# Design review: an antibody Fv against ribosomal protein bS16

The target is the small ribosomal subunit protein bS16 from Spirochaetota.

Target sequence: MVKIRLKRFGTKKRPYYRIVVAESRNPRDGRVLDEVGLYHPIEKDPEKQIVVKEEQVREWLKRGAQPSETVKRLLNKKNITVK

Starting binder, an antibody Fv (HC is its heavy chain, LC its light chain, each numbered sequentially from 1): VH: QVQLQQSDAELVKPGASVKISCKASGYSPTISYAHWVKQKPEQGLEWIGYIYIYIDLIKYNEKFKGKATLTADKSSSTAYMQLNSLTSEDSAVYFCKMEFGDYWGQGTTLTVSS VL: DIVMTQSQKFMSTSLGNRVSVTCKASQNVKFFVAWFQQKPGQSPKTLIYSSSRRASGVPDRFTGSGSGTDFTLTINNVQSEDLAEYFCQQEYKTQYTFGGGTKLEIK

Predicted complex (target, then binder):
Amino acid sequence: MVKIRLKRFGTKKRPYYRIVVAESRNPRDGRVLDEVGLYHPIEKDPEKQIVVKEEQVREWLKRGAQPSETVKRLLNKKNITVK
Amino acid sequence: QVQLQQSDAELVKPGASVKISCKASGYSPTISYAHWVKQKPEQGLEWIGYIYIYIDLIKYNEKFKGKATLTADKSSSTAYMQLNSLTSEDSAVYFCKMEFGDYWGQGTTLTVSS
Amino acid sequence: DIVMTQSQKFMSTSLGNRVSVTCKASQNVKFFVAWFQQKPGQSPKTLIYSSSRRASGVPDRFTGSGSGTDFTLTINNVQSEDLAEYFCQQEYKTQYTFGGGTKLEIK
Repeated sequence: MVKIRLKRFGTKKRPYYRIVVAESRNPRDGRVLDEVGLYHPIEKDPEKQIVVKEEQVREWLKRGAQPSETVKRLLNKKNITVK
Repeated sequence: QVQLQQSDAELVKPGASVKISCKASGYSPTISYAHWVKQKPEQGLEWIGYIYIYIDLIKYNEKFKGKATLTADKSSSTAYMQLNSLTSEDSAVYFCKMEFGDYWGQGTTLTVSS
Repeated sequence: DIVMTQSQKFMSTSLGNRVSVTCKASQNVKFFVAWFQQKPGQSPKTLIYSSSRRASGVPDRFTGSGSGTDFTLTINNVQSEDLAEYFCQQEYKTQYTFGGGTKLEIK
């Protein structure tokens, strides 16, 4: 099973995430297969807050990658509809 | 650490085909995909395509559709690129690369001599 | 195709100096630009990805910056081992095109 999830880096006071595609069979720090975006939760500029490779994300979704609930909300904000 | 070992240099005649391999090894390798890149002398780098080894996901640069065929062997952690109908324009160094881990193979020199 | 342009093909500098290698995209590639170093006779090595994130093992004297269409790789305190060719690549949309390269010479 392939998932699309956030991988945190940055500090507690300035969180910064990569939007990654990962293999779900590994329990922790599973193999990262692709990096498809960035998420800066405290960024006020919408164009910088959520940044995605739309084409690549759509390919992973087409192939059955499962976004986490948080990623699902982020993708919907970027008009990438997730069922 | 992951290491990418590519097959040896090839000298071939025009019209032939060649299959270049890229094997991941080392301690706990995490291979899921391979990108292929072409470098000609005095010219830059060209992205050929990628293959995701564990699922049927392959993407080609349109320029290389029909020229290159990407395959993989999951059990040996090896990616392959076959180049068909070779011409002198195909003479180059070909690299494999894992997108994560930031690892490049050592390169495979292909010489197509007429 | 998105064209990546490195306008300077050659640059010369002295040890300890600061140099900036520029890369311009023909269209908005957000932050999805990587930088590679290729020393003579060697494979490329990833320095920077996502515009500003250093790859593992890369010294902090290498920094990347930029978004949208204009990107810069800055090398502070240039060392003799920095003699190489530097390439940018956009990783936003296929085809993942490379810049033409910038050769750095050290006097």

The structures and the effects on binding described here were all computed, and none was measured in an experiment.

## Step 1: HC S28D, HC I31L and HC L57W

Together, S28D, I31L and L57W were predicted to leave the antibody a stronger binder than the starting design. The first two changes sat in CDR-H1, the third in CDR-H2.

HC Leu57 had packed against the target's Trp60 and Arg63. The new HC Trp57 kept both and added Gln56 and Glu59. A larger aromatic side chain could plausibly cover more of this surface, which may have contributed to the gain. HC residue 28 had no steady target contact before or after, and residue 31 only shifted a slight contact from the target's Arg31 to its Leu33. Elsewhere, HC Tyr33 gained a hydrogen bond and packing to Asp34, and HC Lys59 a salt bridge to Glu55, while HC Tyr50 lost its hydrogen bond to Gln56. All three changes entered the baseline, and their shares were not separated.

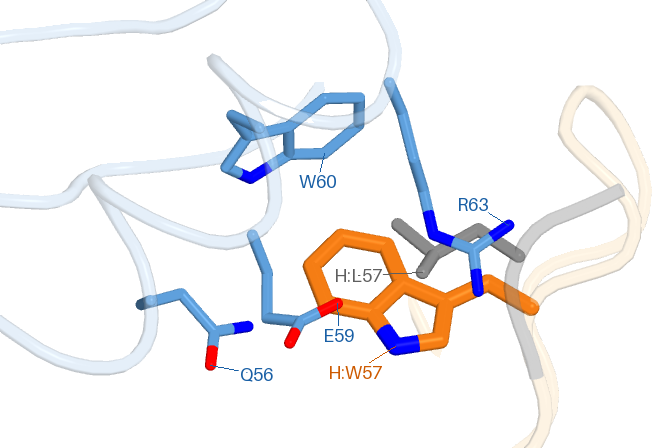
HC L57W beside the target's Gln56, Glu59, Trp60 and Arg63, with the old side chain gray, the new one orange and the target's residues blue. In every panel, a dashed line is a polar contact in that particular model; some don't hold up in repeat predictions, and the text doesn't count them.

## Step 2: LC F31E, LC R53M and LC Y92R

The predicted effect on affinity of combining F31E, R53M and Y92R was strongly detrimental. These changes touched all three light-chain loops.

In the baseline, LC Phe31 in CDR-L1 packed on the target's Leu38, Lys48 and Val51. LC Arg53 in CDR-L2 formed a salt bridge with Glu35, although it also lay near the like-charged Arg18. LC Tyr92 in CDR-L3 packed on Glu54 and hydrogen-bonded to it. The variant could not be placed reliably on the target, so its new contacts are unknown. One likely factor was the loss of Arg53's positive charge opposite Glu35, but the three changes were not tested apart. The baseline stayed as it was.

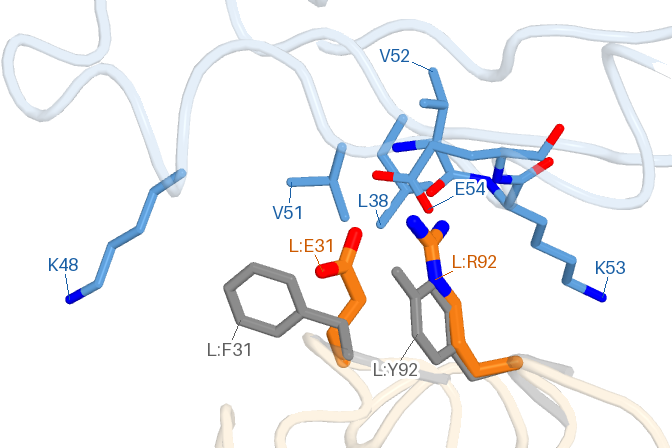
LC Y92R and LC F31E, laid onto the earlier design's pose, near the target's Leu38, Lys48, Val51, Val52, Lys53 and Glu54.

## Step 3: HC F100L and LC E91D

For the variant with F100L and E91D, binding to the target probably improved, according to the prediction. One change was in CDR-H3, the other in CDR-L3.

HC Phe100 had packed across the target's Val32, Leu33, Asp34 and Glu35, whereas HC Leu100 packed only on Leu33. That narrower contact does not explain a gain. On the light chain, the backbone of residue 91 hydrogen-bonded to Lys53 both before and after, but Asp91 also formed a salt bridge with that lysine. The added pairing of opposite charges may have helped. Both changes joined the baseline, without evidence of which mattered more.

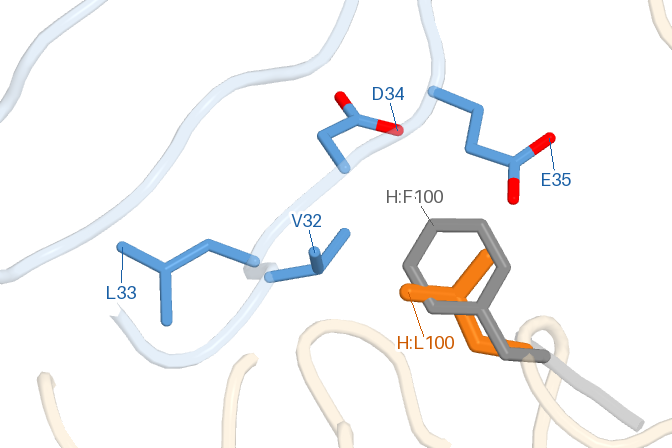
HC F100L near the target's Val32, Leu33, Asp34 and Glu35.

## Step 4: HC I58T and LC F31I

The computed entry for I58T with F31I listed their joint effect on binding as favorable. The first change lay in CDR-H2 and the second in CDR-L1.

HC residue 58 had no steady contact with the target as either isoleucine or threonine. LC Phe31 had packed on the target's Lys48 and Val51; LC Ile31 kept Val51 and exchanged Lys48 for Leu38. That left a greasy side chain against two greasy ones, a plausible fit. The heavy chain also gained a hydrogen bond from Tyr50 to Gln56 and a salt bridge from Lys59 to Glu59. The baseline took up both changes, though the gain could not be assigned to either.

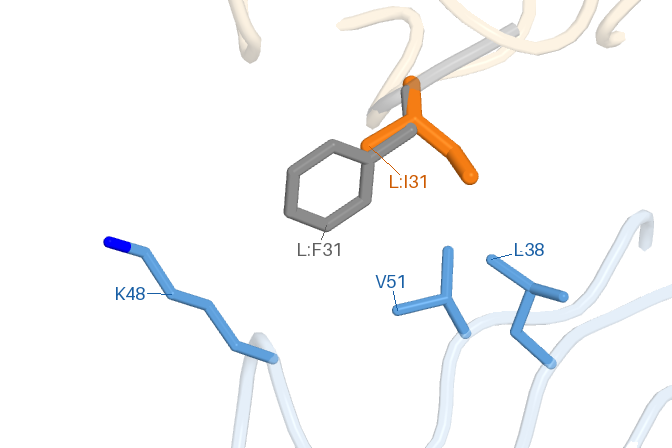
LC F31I near the target's Leu38, Lys48 and Val51.

## Step 5: HC Y52F, LC F32T and LC R53S

Y52F, F32T and R53S together were predicted to leave the antibody a far weaker binder. They fell in CDR-H2, CDR-L1 and CDR-L2 respectively.

HC Tyr52 had packed on the target's Trp60. LC Phe32 had packed on Gly37, Val51, Val52 and Lys53, and LC Arg53 had held its salt bridge to Glu35. The model gave no dependable placement for the variant, so what replaced these contacts is unknown. Y52F kept the aromatic ring, while F32T put a small, polar side chain where a large hydrophobic one had been. That second swap may have been costly, as may the loss of charge at residue 53. The baseline did not change.

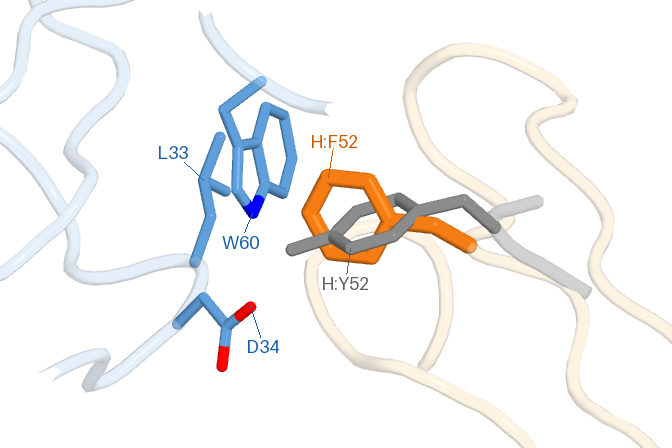
HC Y52F, laid onto the earlier design's pose, near the target's Leu33, Asp34 and Trp60.

## Step 6: HC Y52V, LC F32D and LC T94S

The predicted effect on affinity of Y52V, F32D and T94S was again strongly detrimental. Position 52 of the heavy chain and position 32 of the light chain were both changed once more, now alongside CDR-L3.

LC Thr94 had hydrogen-bonded to the target's Glu55 through both its backbone and its side chain. HC Tyr52 still packed on Trp60 in the baseline, and LC Phe32 on Gly37, Val51, Val52 and Lys53. No trustworthy pose emerged for the variant. A charged aspartate probably suited the valines at LC position 32 poorly, but the combination did not isolate that effect. The baseline was kept.

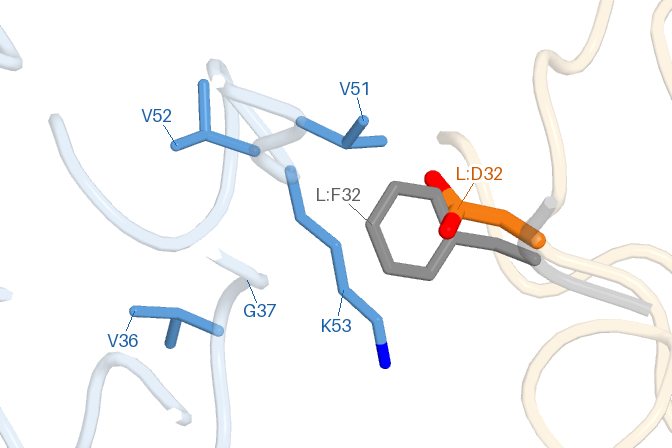
LC F32D, laid onto the earlier design's pose, near the target's Val36, Gly37, Val51, Val52 and Lys53.

## Step 7: HC Y54L, HC L100M and LC Y92L

For the variant with Y54L, L100M and Y92L, binding to the target probably persisted about unchanged, by prediction. The changes were in CDR-H2, CDR-H3 and CDR-L3.

HC Tyr54 had packed on the target's Glu23, and HC Leu54 made no steady contact. HC Leu100 had packed on Val32, Leu33 and Asp34; HC Met100 only grazed the first two. LC Tyr92 lost its packing on Lys53 and Glu54 and its hydrogen bond to Glu54, leaving LC Leu92 with slight contacts to Val52, Lys53 and Glu55. The backbone hydrogen bond from LC Asp91 to Lys53 also went, while the side chain of LC Lys30 gained one to the backbone of Val52. The contacts do not explain why so much loss carried no clear predicted cost. None of these changes was carried forward.

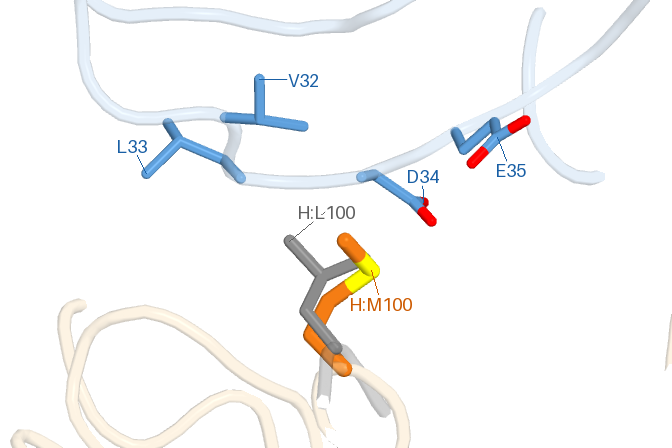
HC L100M near the target's Val32, Leu33, Asp34 and Glu35.

## Step 8: HC Y33G, HC E99G and HC D102G

The computed entry for Y33G, E99G and D102G listed their combined effect on binding as favorable. One glycine went into CDR-H1 and two into CDR-H3.

HC Tyr33 had packed on and hydrogen-bonded to the target's Asp34, and both contacts vanished. HC Glu99 had sat near that same aspartate with a like charge, so removing it may have relieved repulsion. HC Asp102 had no steady contact to lose. CDR-H1 now met Val32 more fully: a backbone-to-backbone hydrogen bond from HC Pro29, packing from HC Thr30, and a hydrogen bond from the side chain of HC Ser32 to the valine's backbone. In exchange, HC Tyr50 lost its bond to Gln56, HC Lys59 its salt bridge to Glu59, and HC Leu100 its packing on Val32. All three glycines entered the baseline as a group.

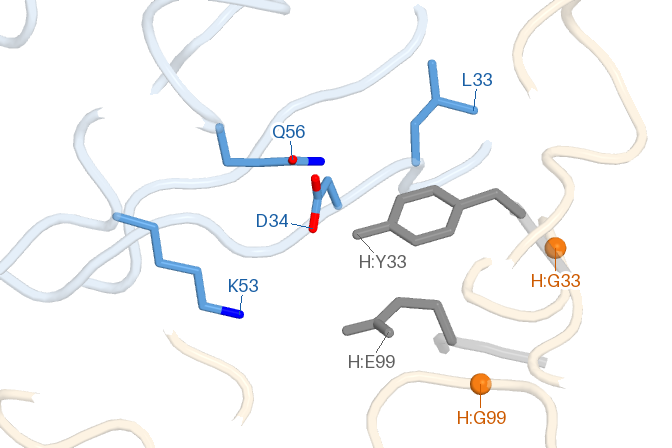
HC Y33G and HC E99G near the target's Leu33, Asp34, Lys53 and Gln56.

## Step 9: HC Y52L, LC K30R and LC F32S

Y52L, K30R and F32S were predicted to leave the antibody a weaker binder. The change in CDR-H2 was paired with two in CDR-L1, and the modelled pose shifted.

HC Tyr52 had packed on the target's Trp60 and hydrogen-bonded to Asp34 and Gln56; HC Leu52 packed only on Asp34. LC Lys30 had packed on Val51, hydrogen-bonded to the backbone of Val52 and paired with Glu54, but LC Arg30 made only slight contacts with Glu47 and Glu54. LC Ser32 held nothing steadily where LC Phe32 had packed on four residues. Losing that large hydrophobic side chain probably hurt, although the shift blurs the comparison. New contacts from HC Thr30 to Phe9 and Arg18 did not offset the predicted loss. The baseline remained in place.

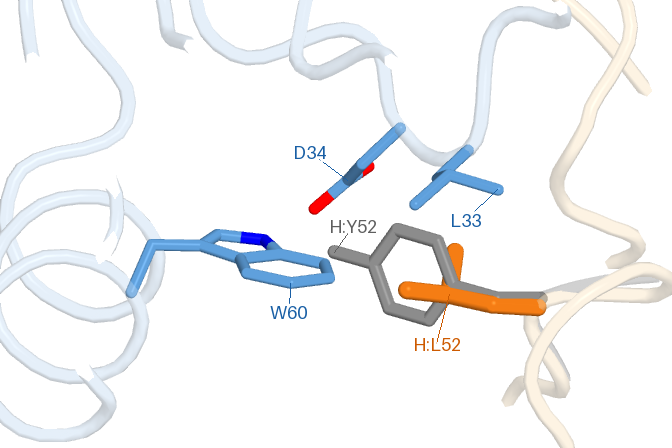
HC Y52L near the target's Leu33, Asp34 and Trp60, with the old binder laid onto the new pose.

## Step 10: HC I55E and LC F32L

The predicted effect on affinity of I55E with F32L was detrimental. These changes lay in CDR-H2 and CDR-L1.

HC Ile55 had packed on the target's Trp60, while HC Glu55 packed on Leu33 instead. LC Leu32 stayed hydrophobic and kept Val51 and Lys53, but lost Gly37 and Val52. Its smaller side chain may have filled the site less well than phenylalanine. The backbone hydrogen bond from HC Asp56 to Arg63 and the side-chain bond from LC Lys30 to the backbone of Val52 were lost too. Neither change was adopted, and neither could be blamed alone.

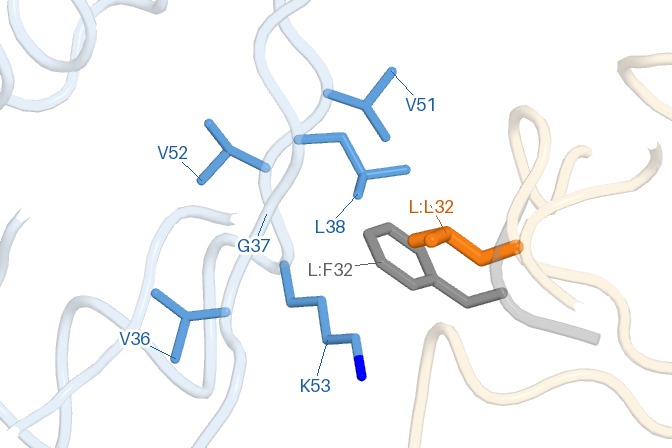
LC F32L near the target's Val36, Gly37, Leu38, Val51, Val52 and Lys53.

## Step 11: HC Y52I and LC K30R

For the variant with Y52I and K30R, binding to the target probably persisted at about the same level, by prediction. Here LC Phe32 was left intact.

HC Ile52 gave up the hydrogen bonds to the target's Asp34 and Gln56, but kept packing on Trp60 and added Leu33. LC Arg30 still packed on Val51 and held the salt bridge to Glu54, though the bond to the backbone of Val52 was gone. Retained hydrophobic packing and positive charge could explain the near-even result. With no clear gain, the baseline was unchanged.

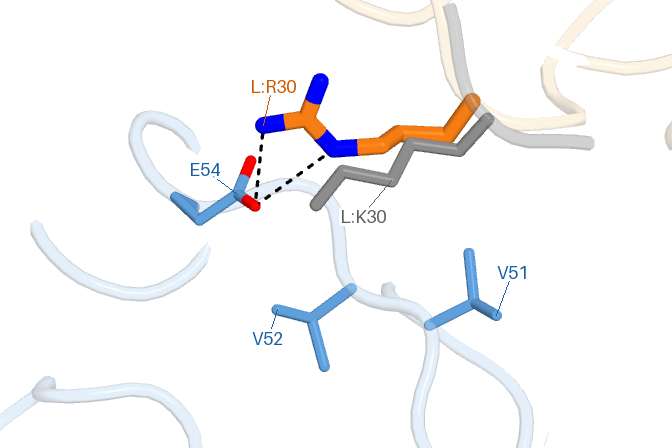
LC K30R near the target's Val51, Val52 and Glu54.

## Step 12: HC P29S and HC L31I

The computed entry for P29S and L31I listed their effect on binding as about null. Both changes sat in CDR-H1.

HC Ser29 kept the backbone-to-backbone hydrogen bond to the target's Val32 that HC Pro29 had made. HC Ile31 gained a backbone hydrogen bond to Arg31, where HC Leu31 had made only a slight contact. HC Thr30 lost its packing on Val32, while HC Lys59 gained a salt bridge to Glu59. The retained backbone bond may be why the pair was tolerated. The baseline stood.

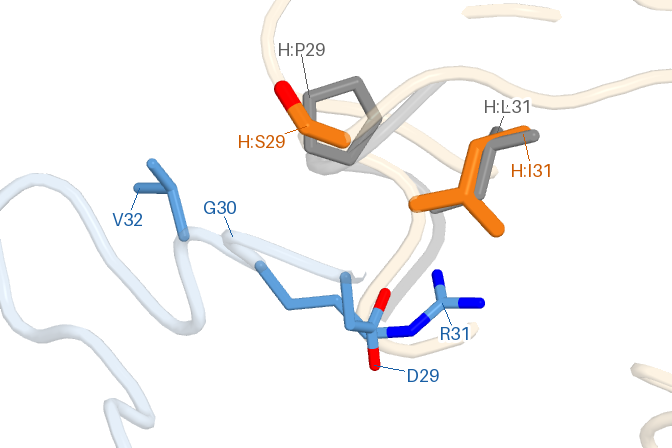
HC P29S and HC L31I near the target's Asp29, Gly30, Arg31 and Val32.

## Step 13: HC P29A and HC K59D

P29A and K59D were predicted to leave the antibody a far weaker binder. One was in CDR-H1, the other in CDR-H2.

HC Pro29 had its backbone bond to the target's Val32, and HC Lys59 hydrogen-bonded to Gln56. The variant yielded no reliable pose, so neither new contact can be described. K59D reversed a charge near the acidic Glu55 and Glu59, and repulsion there was a plausible cause, but P29A was not tested alone. The baseline was retained.

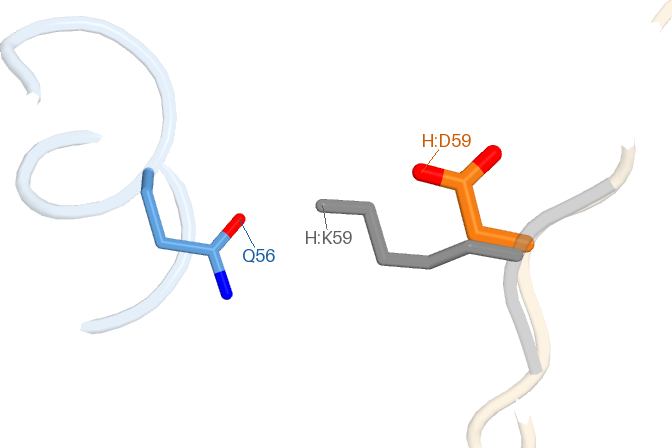
HC K59D, laid onto the earlier design's pose, near the target's Gln56.

## Step 14: HC Y27N, LC D91S and LC Y92R

The predicted effect on affinity of Y27N, D91S and Y92R was detrimental. The first change was in CDR-H1 and the others in CDR-L3.

HC Tyr27 had only brushed the target's Asp29 and Arg31, and HC Asn27 touched nothing steadily. LC Ser91 kept the backbone hydrogen bond to Lys53 and added one from its side chain, but lost the salt bridge of LC Asp91. LC Arg92 exchanged the tyrosine's packing and hydrogen bond for a salt bridge to Glu54. Removing the negative charge opposite Lys53 may have contributed to the decline. The baseline was left alone.

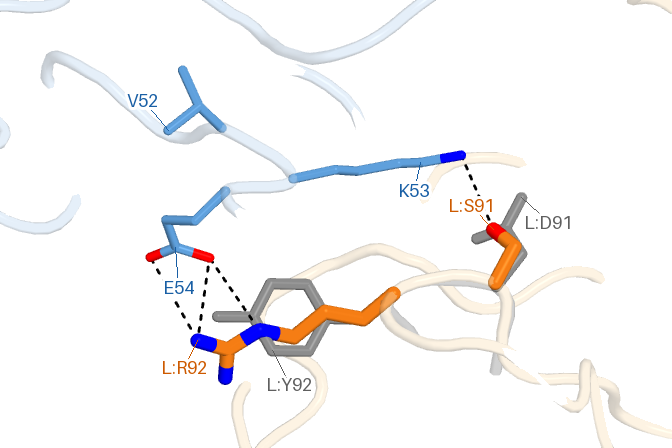
LC Y92R and LC D91S near the target's Val52, Lys53 and Glu54.

## Step 15: HC P29S, HC W57L and LC R53M

For the variant with P29S, W57L and R53M, binding to the target probably deteriorated, by prediction. The changes spanned CDR-H1, CDR-H2 and CDR-L2.

HC Ser29 again kept its backbone bond to the target's Val32. HC Leu57 held Trp60 and Arg63 but lost Glu59. LC Met53 packed on Phe9 and Tyr16, giving up the salt bridge to Glu35. Hydrogen bonds from HC Tyr52 and HC Lys59 to Gln56 also disappeared. Losing the charge pair at LC position 53 was a likely contributor, alongside the smaller side chain at HC position 57. The baseline did not move.

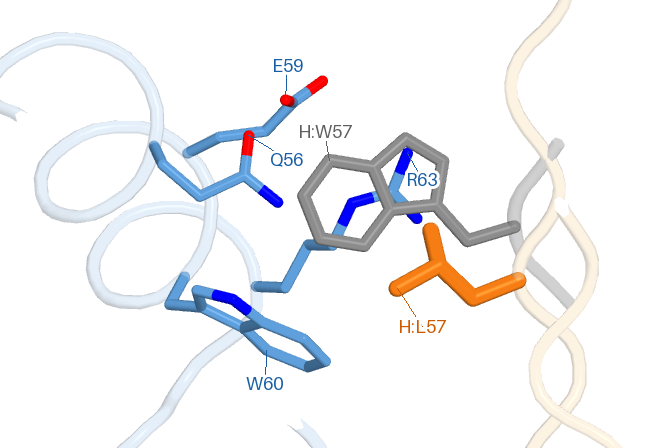
HC W57L near the target's Gln56, Glu59, Trp60 and Arg63.

## The best design

The baseline set at step 8 was the overall best, and its predicted binding was far better than that of the starting design.

Final sequence: VH: QVQLQQSDAELVKPGASVKISCKASGYDPTLSGAHWVKQKPEQGLEWIGYIYIYIDWTKYNEKFKGKATLTADKSSSTAYMQLNSLTSEDSAVYFCKMGLGGYWGQGTTLTVSS VL: DIVMTQSQKFMSTSLGNRVSVTCKASQNVKIFVAWFQQKPGQSPKTLIYSSSRRASGVPDRFTGSGSGTDFTLTINNVQSEDLAEYFCQQDYKTQYTFGGGTKLEIK

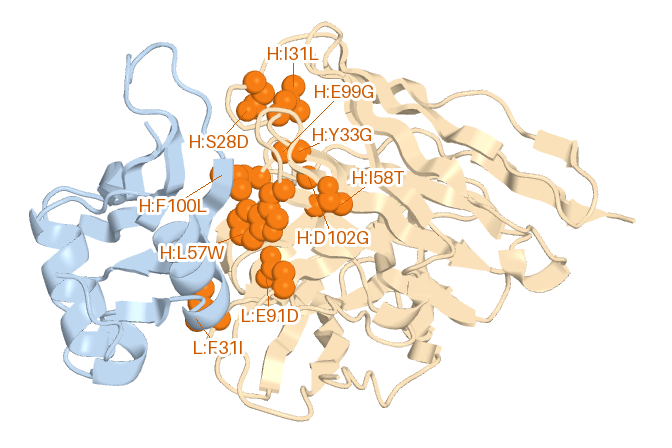
The whole final complex, with the target pale blue, the binder pale orange and the side chains that differ from the start shown as orange spheres.

## What this target wanted from a binder

The predictions favored a large hydrophobic side chain at LC position 32, against the target's Gly37, Val51, Val52 and Lys53. Threonine, aspartate, serine and leucine there all belonged to weaker variants, though always with other changes. Beside it, isoleucine at LC position 31 suited Leu38 and Val51.

Charge mattered at the edges. The predictions favored arginine at LC position 53 facing Glu35, aspartate at LC position 91 facing Lys53, and a positive side chain at LC position 30 near Glu54. They also favored lysine at HC position 59, close to Gln56 and the acidic Glu55 and Glu59; an acid there was best avoided.

On the heavy chain, tryptophan at position 57 was favored over Trp60 and Arg63. Tyrosine at position 52 looked replaceable by isoleucine while LC Phe32 stayed in place. In CDR-H1, the backbone bond to Val32 seemed worth keeping, and serine at position 29 preserved it. In CDR-H3, the predictions favored the group of changes that removed the acid near Asp34, and a medium-sized hydrophobic residue at position 100 was enough. Because most changes were tested in combination, these preferences remain provisional.